User: The target is an Immunity protein 30 domain-containing protein from Morganellaceae.

Target sequence: MNLIEDLEKSSSMDSPESIRIFSNTLQKMAESKDKKYLPIILNYLDDESEYTDMMKEIMGMAESFEAIDYVSTIIGFNEVLQKKALDWLDIIHYRITNSEKHIDIYKNILTNSPNKEEVKEYLYRFLDNNPEKQKAISFILSC

Starting minibinder, the initial template: MSLFEKFEKAIENAPPEVREKFEKLLEKYKKLFGEETAEAIFLALLINPKGNEEVREIIKELKK

This is the structural model for those sequences.
């Protein structure tokens, strides 16, 4: 709970100290490996943020979790991230589709996901913009 | 008491309209992700509601 309160208080990033506290708090959340922090961390991705290095750090922290937890959260949080962090979501999927391990996990999770159809619609749009990923996306969507 | 439990208690005293919105949204996430994941996602949205107008409205009503 203290980590969540610290994160909330520093999230405005309106001073060098608050930026440092925010970054350090996210790092502690990621180091805990407690999967409840994963959607909290990802929820700070933001296409409008000036802090590009921080956004890259957030992606790296999320990727440090177990692959099943990471991919499950990306699938479950798809609608939220599409609304405010679509560019970062596209980068996340580009990185996922570079890994046969993550591609396989993605397919298995998506098959049983209640939001499967919404995610499929996103994946078709992702493929339109990234045609070199056709093999990976076709595997995830295999019919 | 967890932060999520604090919000649940605050909702008990909220107008019925706000309570219904909270419960419907939480049930939506439970259907999509299961109970544990849904609570984590909802907590994430409560602490950073940017991009989610429904959650922003709930927080605004709770601050009254």
């Amino acid at each position: 709970m203290n980590l969540i309160e610290d994160l909330e208080k520093s999230s405005s990033m309106d001073s060098p100290e608050s930026i440092r506290i925010f970054s350090n708090t996210l790092q502690k959340m990621a180091e805990s490996k407690d999967k409840k922090y994963l959607p909290i961390i990802l929820n700070y991705l933001d296409d409008e943020s000036e802090y590009t290095d921080m956004m890259k750090e957030i992606m790296g922290m999320a990727e440090s979790f177990e692959a099943i937890d990471y991919v499950s959260t990306i699938i479950g949080f798809n609608e939220v991230l599409q609304k405010k962090a679509l560019d970062w979501l596209d980068i996340i999927h580009y990185r996922i589709t570079n890994s046969e391990k993550h591609i396989d996990i993605y397919k298995n999770i998506l098959t049983n996901s209640p939001n499967k159809e919404e995610v499929k619609e996103y994946l078709y749009r992702f493929l339109d913009n990234n045609p070199e990923k056709q093999k990976a996306i076709s595997f995830i969507l295999s019919c | 008491m967890s932060l999520f439990e604090k919000f649940e208690k605050a909702i008990e005293n909220a107008p019925p309209e706000v309570r219904e919105k909270f419960e419907k949204l939480l049930e939506k996430y439970k259907k999509l992700f299961g109970e544990e994941t849904a609570e984590a996602i909802f907590l994430a949205l409560l602490i950073n509601p940017k991009g989610n107008e429904e959650v922003r409205e709930i927080i605004k009503e709770l601050k009254k």

Every structure and every effect on binding here is computed, not measured.

The first mutant changes binder lysine 31 to arginine, leucine 32 to lysine and isoleucine 47 to arginine. Lys31 grazes target Pro114, Leu32 rests against it, and Ile47 lies on target Ile4 and Ile40. Is this likely to harm binding?

Advisor: Yes, it is predicted to be very harmful. No reliable binding arrangement emerges. Putting charges at two hydrophobic contacts is a plausible cause, though the replacements cannot be judged separately.

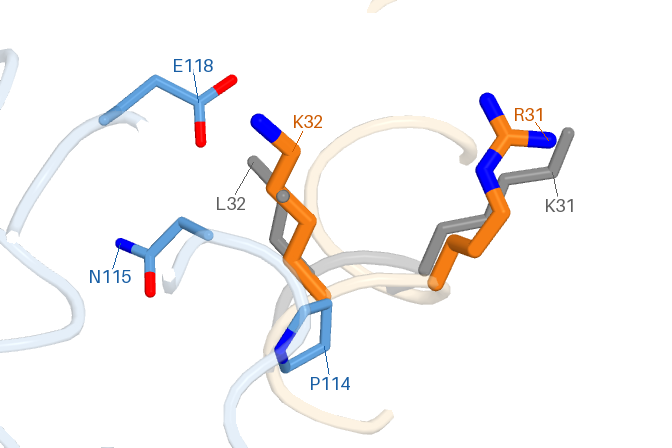
Leucine 32 to lysine and lysine 31 to arginine, overlaid on the template's pose near target Pro114 and Asn115, with old side chains gray, new ones orange and target residues blue. In every panel, a dashed line is a polar contact in that particular model; only those that persist from model to model count as bonds in the text.

User: Take serine 2 to glycine, alanine 44 to histidine and asparagine 48 to arginine. Ser2 has no lasting contact, Ala44 touches target Pro39 and Ile40, and Asn48 touches target Tyr44; both also hydrogen-bond to target Asn43. Should this binder stick better?

Advisor: No, predicted binding stays roughly where it is, and the template stands. The binder shifts: His44 hydrogen-bonds to target Tyr44 and Arg48 pairs with target Glu8, but Arg48 also nears the target's positive Lys84, and Lys50 loses its salt bridge to target Glu48. Gains and losses may cancel.

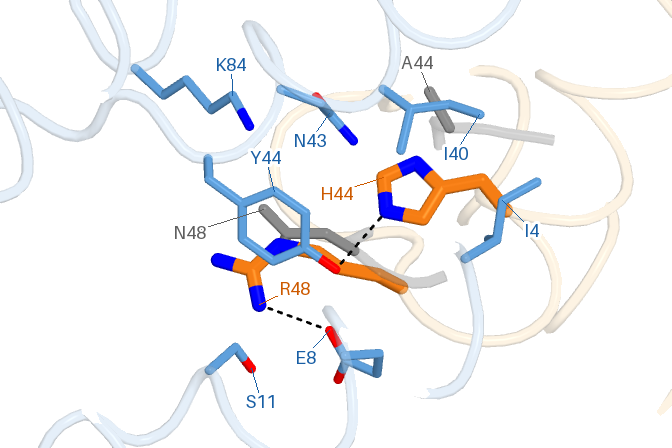
Alanine 44 to histidine and asparagine 48 to arginine, with target Glu8, Asn43, Tyr44 and Lys84.

User: Is predicted binding enhanced by isoleucine 47 to tyrosine, asparagine 48 to tyrosine and glycine 51 to glutamate? Ile47 covers target Ile4 and Ile40, Asn48 bonds to target Asn43, and Gly51 brushes target Lys83.

Advisor: No, it is greatly diminished in the prediction, and the binder has no dependable placement. Two added rings may crowd this surface while sacrificing the asparagine's hydrogen bonds.

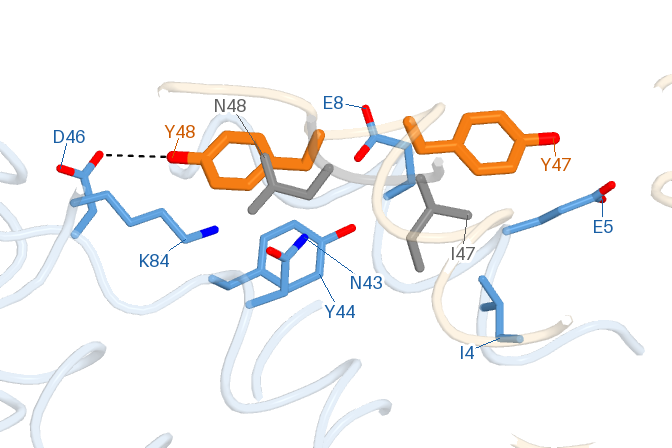
Asparagine 48 to tyrosine and isoleucine 47 to tyrosine, near target Ile4, Asn43 and Tyr44.

User: Which way does predicted binding move with isoleucine 47 to aspartate alone, at that contact with target Ile4 and Ile40?

Advisor: Downward: modelled binding deteriorates. Asp47 sits against target Glu8, apparently trading hydrophobic packing for repulsion between negative charges.

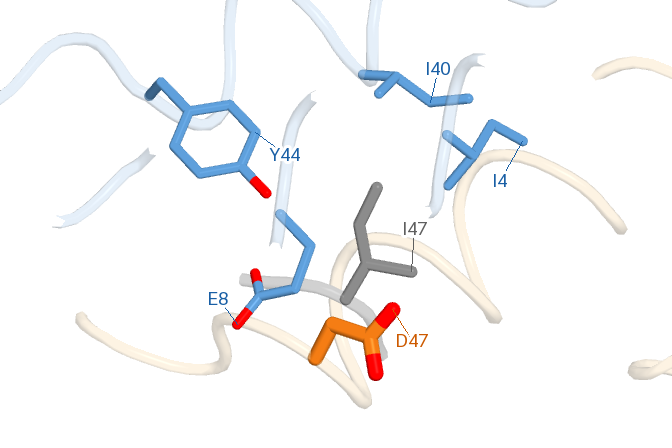
Isoleucine 47 to aspartate, with target Ile4, Glu8 and Ile40.

User: Binder Lys50 forms salt bridges with target Asp46 and Glu48. Is lysine 50 to glutamine an improvement or a regression?

Advisor: Neither; it is predicted to perform on par, so the template stays. Gln50 only skims target Asp46 and Lys84, while binder Leu45 gains target Phe77. The bridges seem to add little, as is common for charge pairs exposed to water.

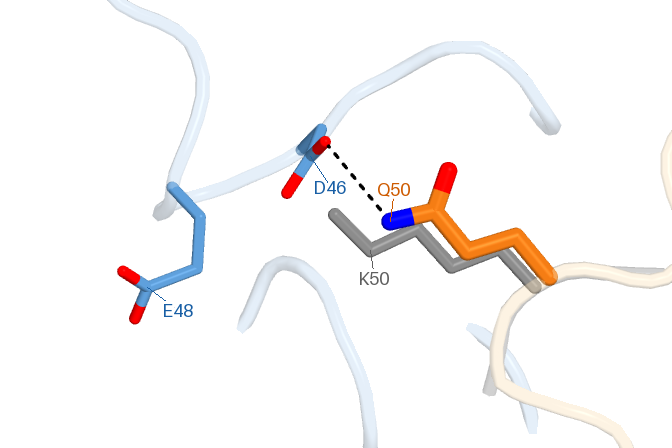
Lysine 50 to glutamine, beside target Asp46 and Glu48.

User: Consider threonine 37 to aspartate, alanine 40 to serine and asparagine 52 to isoleucine. Thr37 and Asn52 have no consistent partners, and Ala40 just reaches target Lys36 and Pro39. Is predicted binding diminished?

Advisor: No, it is predicted to be enhanced, and this mutant becomes the template. On the binder's third helix, Asp37 forms a salt bridge with target Lys35 and Ser40 meets target Lys36. Ile52, in a loop, covers target Val80, and binder Phe33 and Leu45 gain target Phe77. Charge pairing and hydrophobic burial may both help, but no single replacement can take the credit.

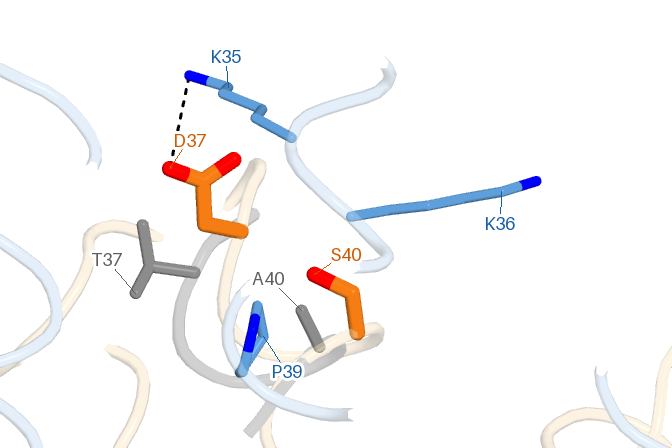
Alanine 40 to serine and threonine 37 to aspartate, with target Lys35, Lys36 and Pro39.

User: Are lysine 31 to arginine, leucine 43 to glutamate and alanine 44 to threonine together likely to be harmful? Lys31 and Leu43 lightly touch target Pro114 and Ile4, respectively, while Ala44 nestles against target Pro39 and Ile40.

Advisor: Yes, likely very harmful, with no trustworthy complex predicted. A charge near target Ile4 and a branched side chain at binder position 44 may both suit this hydrophobic patch poorly.

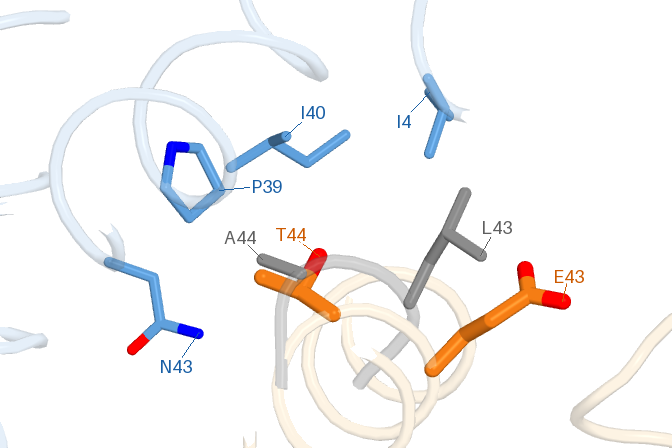
Alanine 44 to threonine and leucine 43 to glutamate, near target Ile4, Pro39 and Ile40.

User: Phe33, on the binder's second helix, lies over target Gly76. Should phenylalanine 33 to leucine make the binder stick better?

Advisor: No, predicted binding becomes far worse, and the binder's position is uncertain. Glycine has no side chain, so it probably leaves a shallow surface that a flat ring covers better than a shorter, branched leucine.

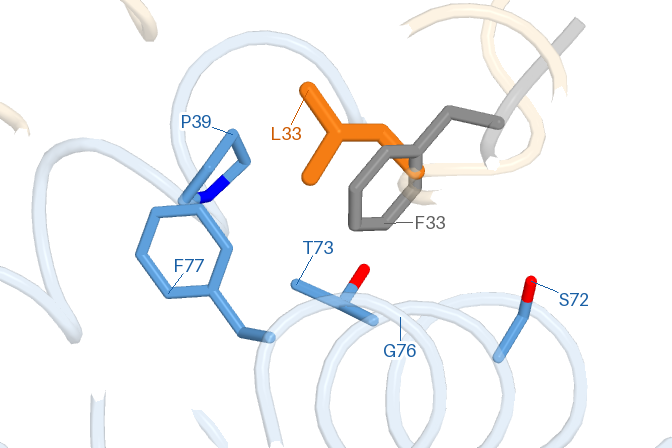
Phenylalanine 33 to leucine, with target Thr73, Gly76 and Phe77.

User: Binder Leu3 has no stable contact, and Ser40 touches target Lys36. Do leucine 3 to arginine and serine 40 to tryptophan enhance predicted binding?

Advisor: Yes, computed binding is enhanced, and both enter the template. Arg3 reaches from the first helix to form a salt bridge with target Glu8, and Trp40 lies along target Lys36. Binder Ile47 gains target Glu8, while Leu45 loses target Phe77. The new charge pair and the broad ring could each contribute.

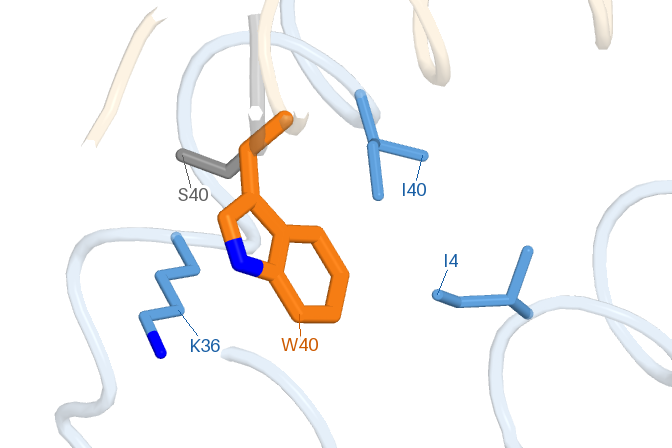
Serine 40 to tryptophan, with target Ile4, Lys36 and Ile40.

User: In which direction do phenylalanine 33 to glutamine, alanine 44 to tyrosine and asparagine 48 to glutamate move predicted binding? Phe33 covers target Gly76 and Phe77, and Ala44 and Asn48 hydrogen-bond to target Asn43.

Advisor: Steeply downward, with no convincing pose predicted. Losing the ring at binder position 33 might suffice, given the leucine result, though the other replacements may add to the damage.

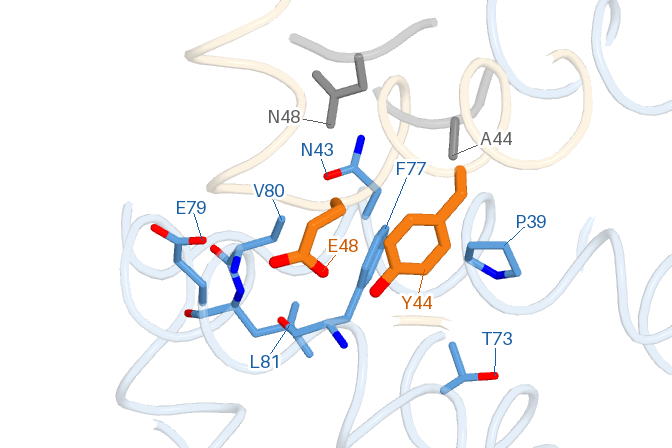
Alanine 44 to tyrosine and asparagine 48 to glutamate, overlaid on the template's pose near target Pro39, Asn43 and Phe77.

User: Binder Leu32 now touches target Asn115, and Leu45 touches target Val80. Is leucine 32 to lysine with leucine 45 to threonine an improvement or a regression?

Advisor: A large predicted regression, leaving no well-defined interface. Both replacements make a packing side chain more polar, which probably weakens hydrophobic contact, but their shares are unknown.

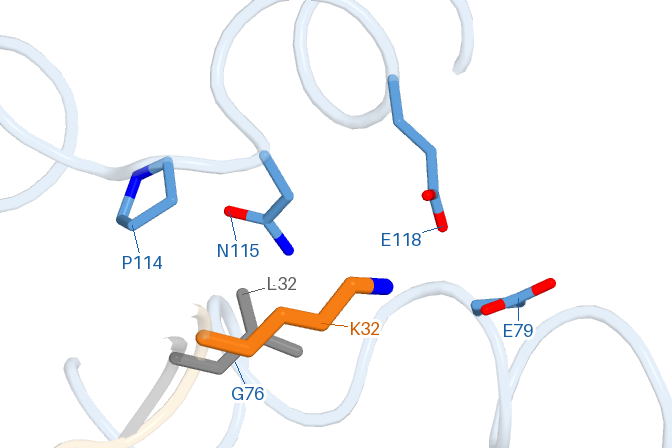
Leucine 32 to lysine, overlaid on the template's pose near target Glu79, Pro114 and Asn115.

User: Binder Trp40 rests on target Lys36. Does tryptophan 40 to alanine diminish predicted binding?

Advisor: Yes, modelled binding is diminished. Ala40 still touches target Lys36, and binder Leu45 regains target Phe77, but a methyl group presumably buries less of the lysine's hydrocarbon stem. Since binder Arg3 remains, tryptophan appears useful in its own right.

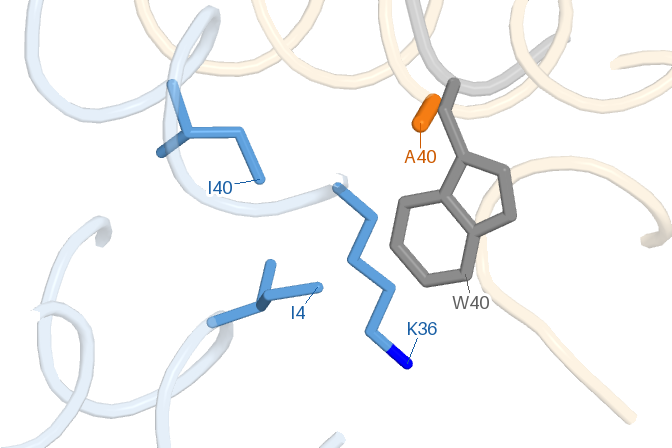
Tryptophan 40 to alanine, with target Ile4, Lys36 and Ile40.

User: Ile41, on the binder's third helix, presses against target Pro39 and Phe77. Is isoleucine 41 to alanine likely to be harmful?

Advisor: No, it is predicted to be highly beneficial, and this mutant becomes the template. Ala41 keeps both contacts, while binder Tyr29 gains target Phe77, Phe33 gains target Thr73, and Trp40 gains target Tyr37. The smaller side chain probably lets the second and third helices settle closer to the target.

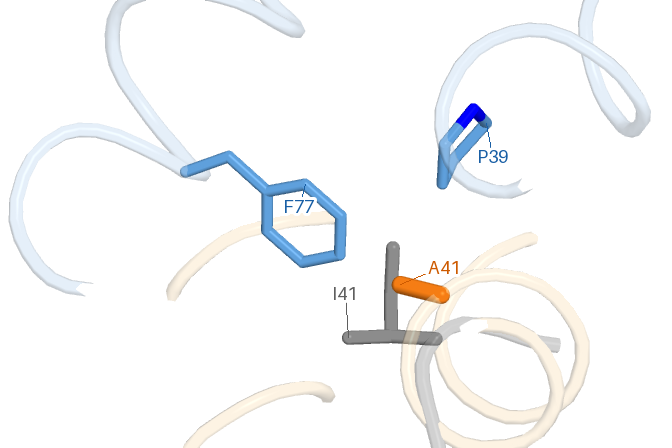
Isoleucine 41 to alanine, against target Pro39 and Phe77.

User: Binder Phe33 now spans target Thr73, Gly76 and Phe77. Should phenylalanine 33 to methionine give a better grip?

Advisor: No, it makes predicted binding worse. Met33 keeps target Thr73 and Gly76 but misses Phe77, and binder Trp40 loses target Tyr37. A flexible hydrophobic chain seems only a partial substitute for the ring.

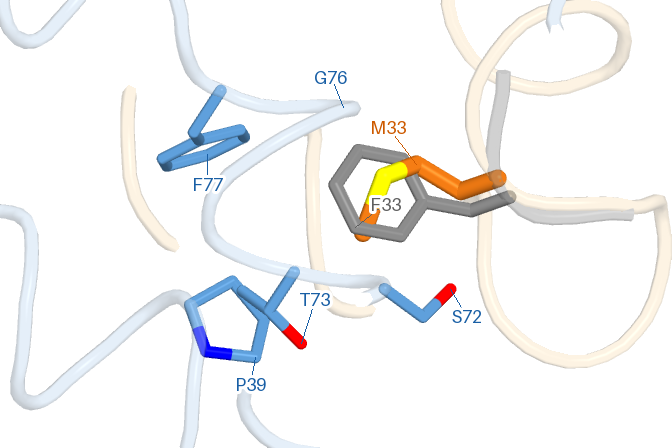
Phenylalanine 33 to methionine, with target Thr73, Gly76 and Phe77.

User: Is predicted binding enhanced by alanine 41 to valine, at the contact with target Pro39 and Phe77?

Advisor: No, it is expected to be diminished. Val41 retains both partners, but binder Tyr29 and Ala44 lose target Phe77, and Trp40 loses target Tyr37. Like isoleucine, valine may prop the surfaces apart.

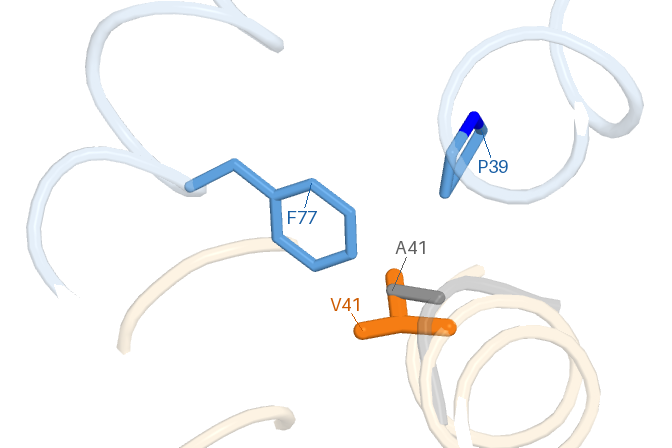
Alanine 41 to valine, against target Pro39 and Phe77.

User: Binder Trp40 touches target Ile4, Lys36, Tyr37 and Ile40, and Asn48 engages target Asn43 and Tyr44. Which way does predicted binding go with tryptophan 40 to lysine and asparagine 48 to phenylalanine?

Advisor: Sharply downward; the prediction cannot place the binder securely. Lys40 may repel target Lys36 while giving up ring packing, and the Phe48 side chain cannot replace asparagine's hydrogen bonds. Either could matter.

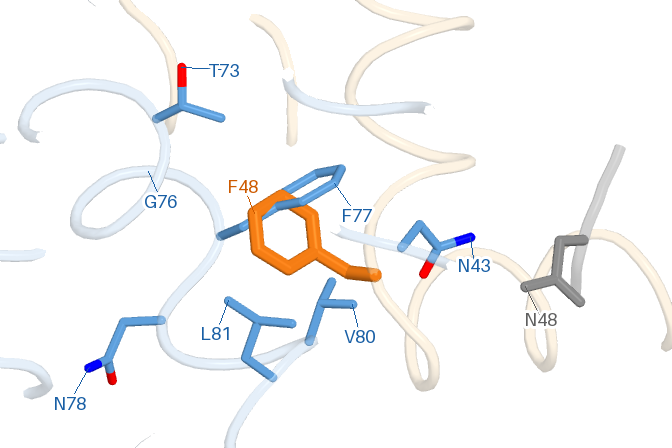
Asparagine 48 to phenylalanine, overlaid on the template's pose near target Asn43, Phe77 and Val80.

User: Binder Asp37 pairs with target Lys35. Is aspartate 37 to arginine an improvement or a regression?

Advisor: A large regression in predicted binding. The binder adopts a different pose, with Arg37 hydrogen-bonding to target Asn43 and lying against target Val80 and the like-charged Lys84. Reversing the charge beside target Lys35 probably disfavors the original arrangement.

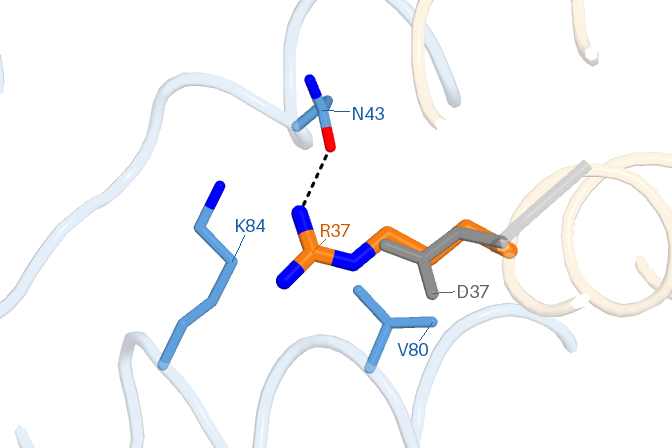
Aspartate 37 to arginine, with the template overlaid on the new pose near target Asn43, Val80 and Lys84.

User: Do lysine 31 to tyrosine, alanine 41 to leucine and alanine 44 to phenylalanine diminish predicted binding? Lys31 grazes target Pro114, and both alanines touch target Pro39 and Phe77.

Advisor: Yes, computed binding is greatly diminished, with no credible docking. Enlarging both alanines probably obstructs the close fit, consistent with valine and isoleucine at position 41.

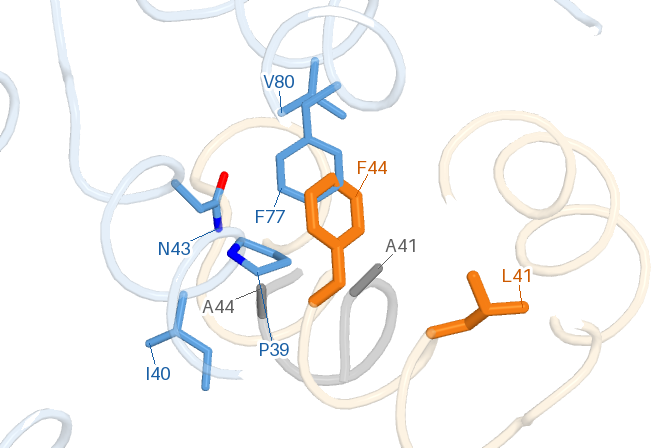
Alanine 44 to phenylalanine and alanine 41 to leucine, overlaid on the template's pose near target Pro39, Ile40 and Phe77.

User: Is harm likely from phenylalanine 33 to leucine, leucine 43 to phenylalanine and alanine 44 to leucine? Phe33 covers target Thr73, Gly76 and Phe77, Leu43 skims target Ile4, and Ala44 meets target Pro39, Ile40 and Phe77.

Advisor: Yes, severe harm is predicted, and no clear binding mode remains. Leucine at position 33 is already very damaging alone in an earlier template, so the other replacements need not be responsible.

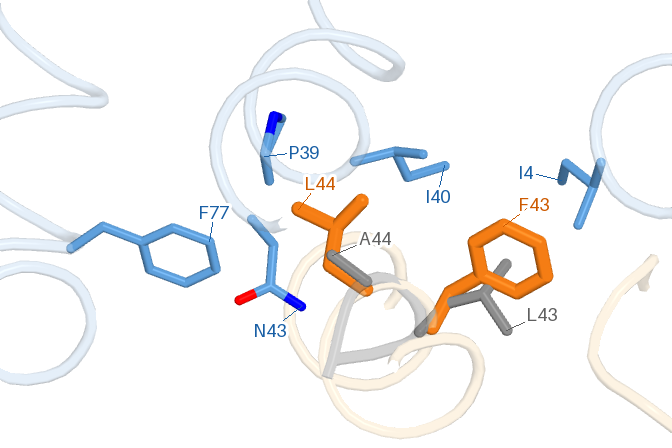
Alanine 44 to leucine and leucine 43 to phenylalanine, overlaid on the template's pose near target Ile4, Pro39 and Ile40.

User: Which design comes out best overall?

Advisor: The template carrying Arg3, Asp37, Trp40, Ala41 and Ile52. It is predicted to bind far better than the starting design, with a confidently modelled interface.

Its sequence: MSRFEKFEKAIENAPPEVREKFEKLLEKYKKLFGEEDAEWAFLALLINPKGIEEVREIIKELKK

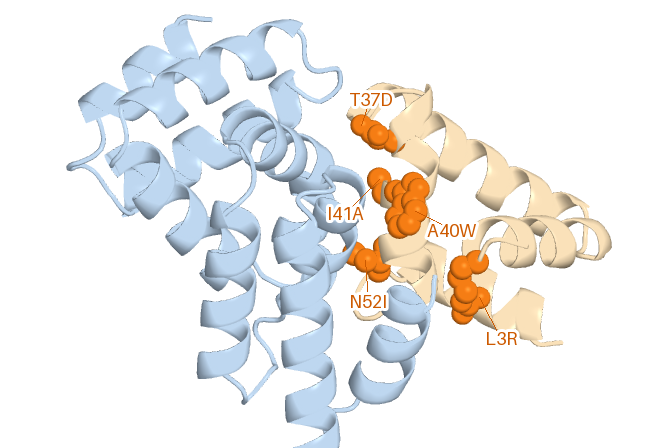
The whole final complex, with the target pale blue, the binder pale orange and side chains that differ from the start as orange spheres.

User: What does this target want from a binder?

Advisor: The predictions favor a close hydrophobic fit around target Pro39, Ile40, Gly76 and Phe77. Single replacements give the clearest guidance: phenylalanine at binder position 33 over target Gly76, a small alanine at 41, tryptophan at 40 along target Lys36, hydrophobic isoleucine at 47 against target Ile4 and Ile40, and aspartate rather than arginine at 37, facing target Lys35.

Support is less direct for binder Leu32 on target Asn115, Leu45 and Ile52 on target Val80, and Arg3 opposite target Glu8, since these change only in combination. The same holds for binder Ala44 and Asn48, which hydrogen-bond to target Asn43, although histidine and arginine there are tolerated together in a shifted pose. The salt bridges of binder Lys50 appear dispensable.

The predictions disfavor extra bulk at binder position 41, losing the rings at 33 or 40, a negative charge at 47 and a positive charge at 37.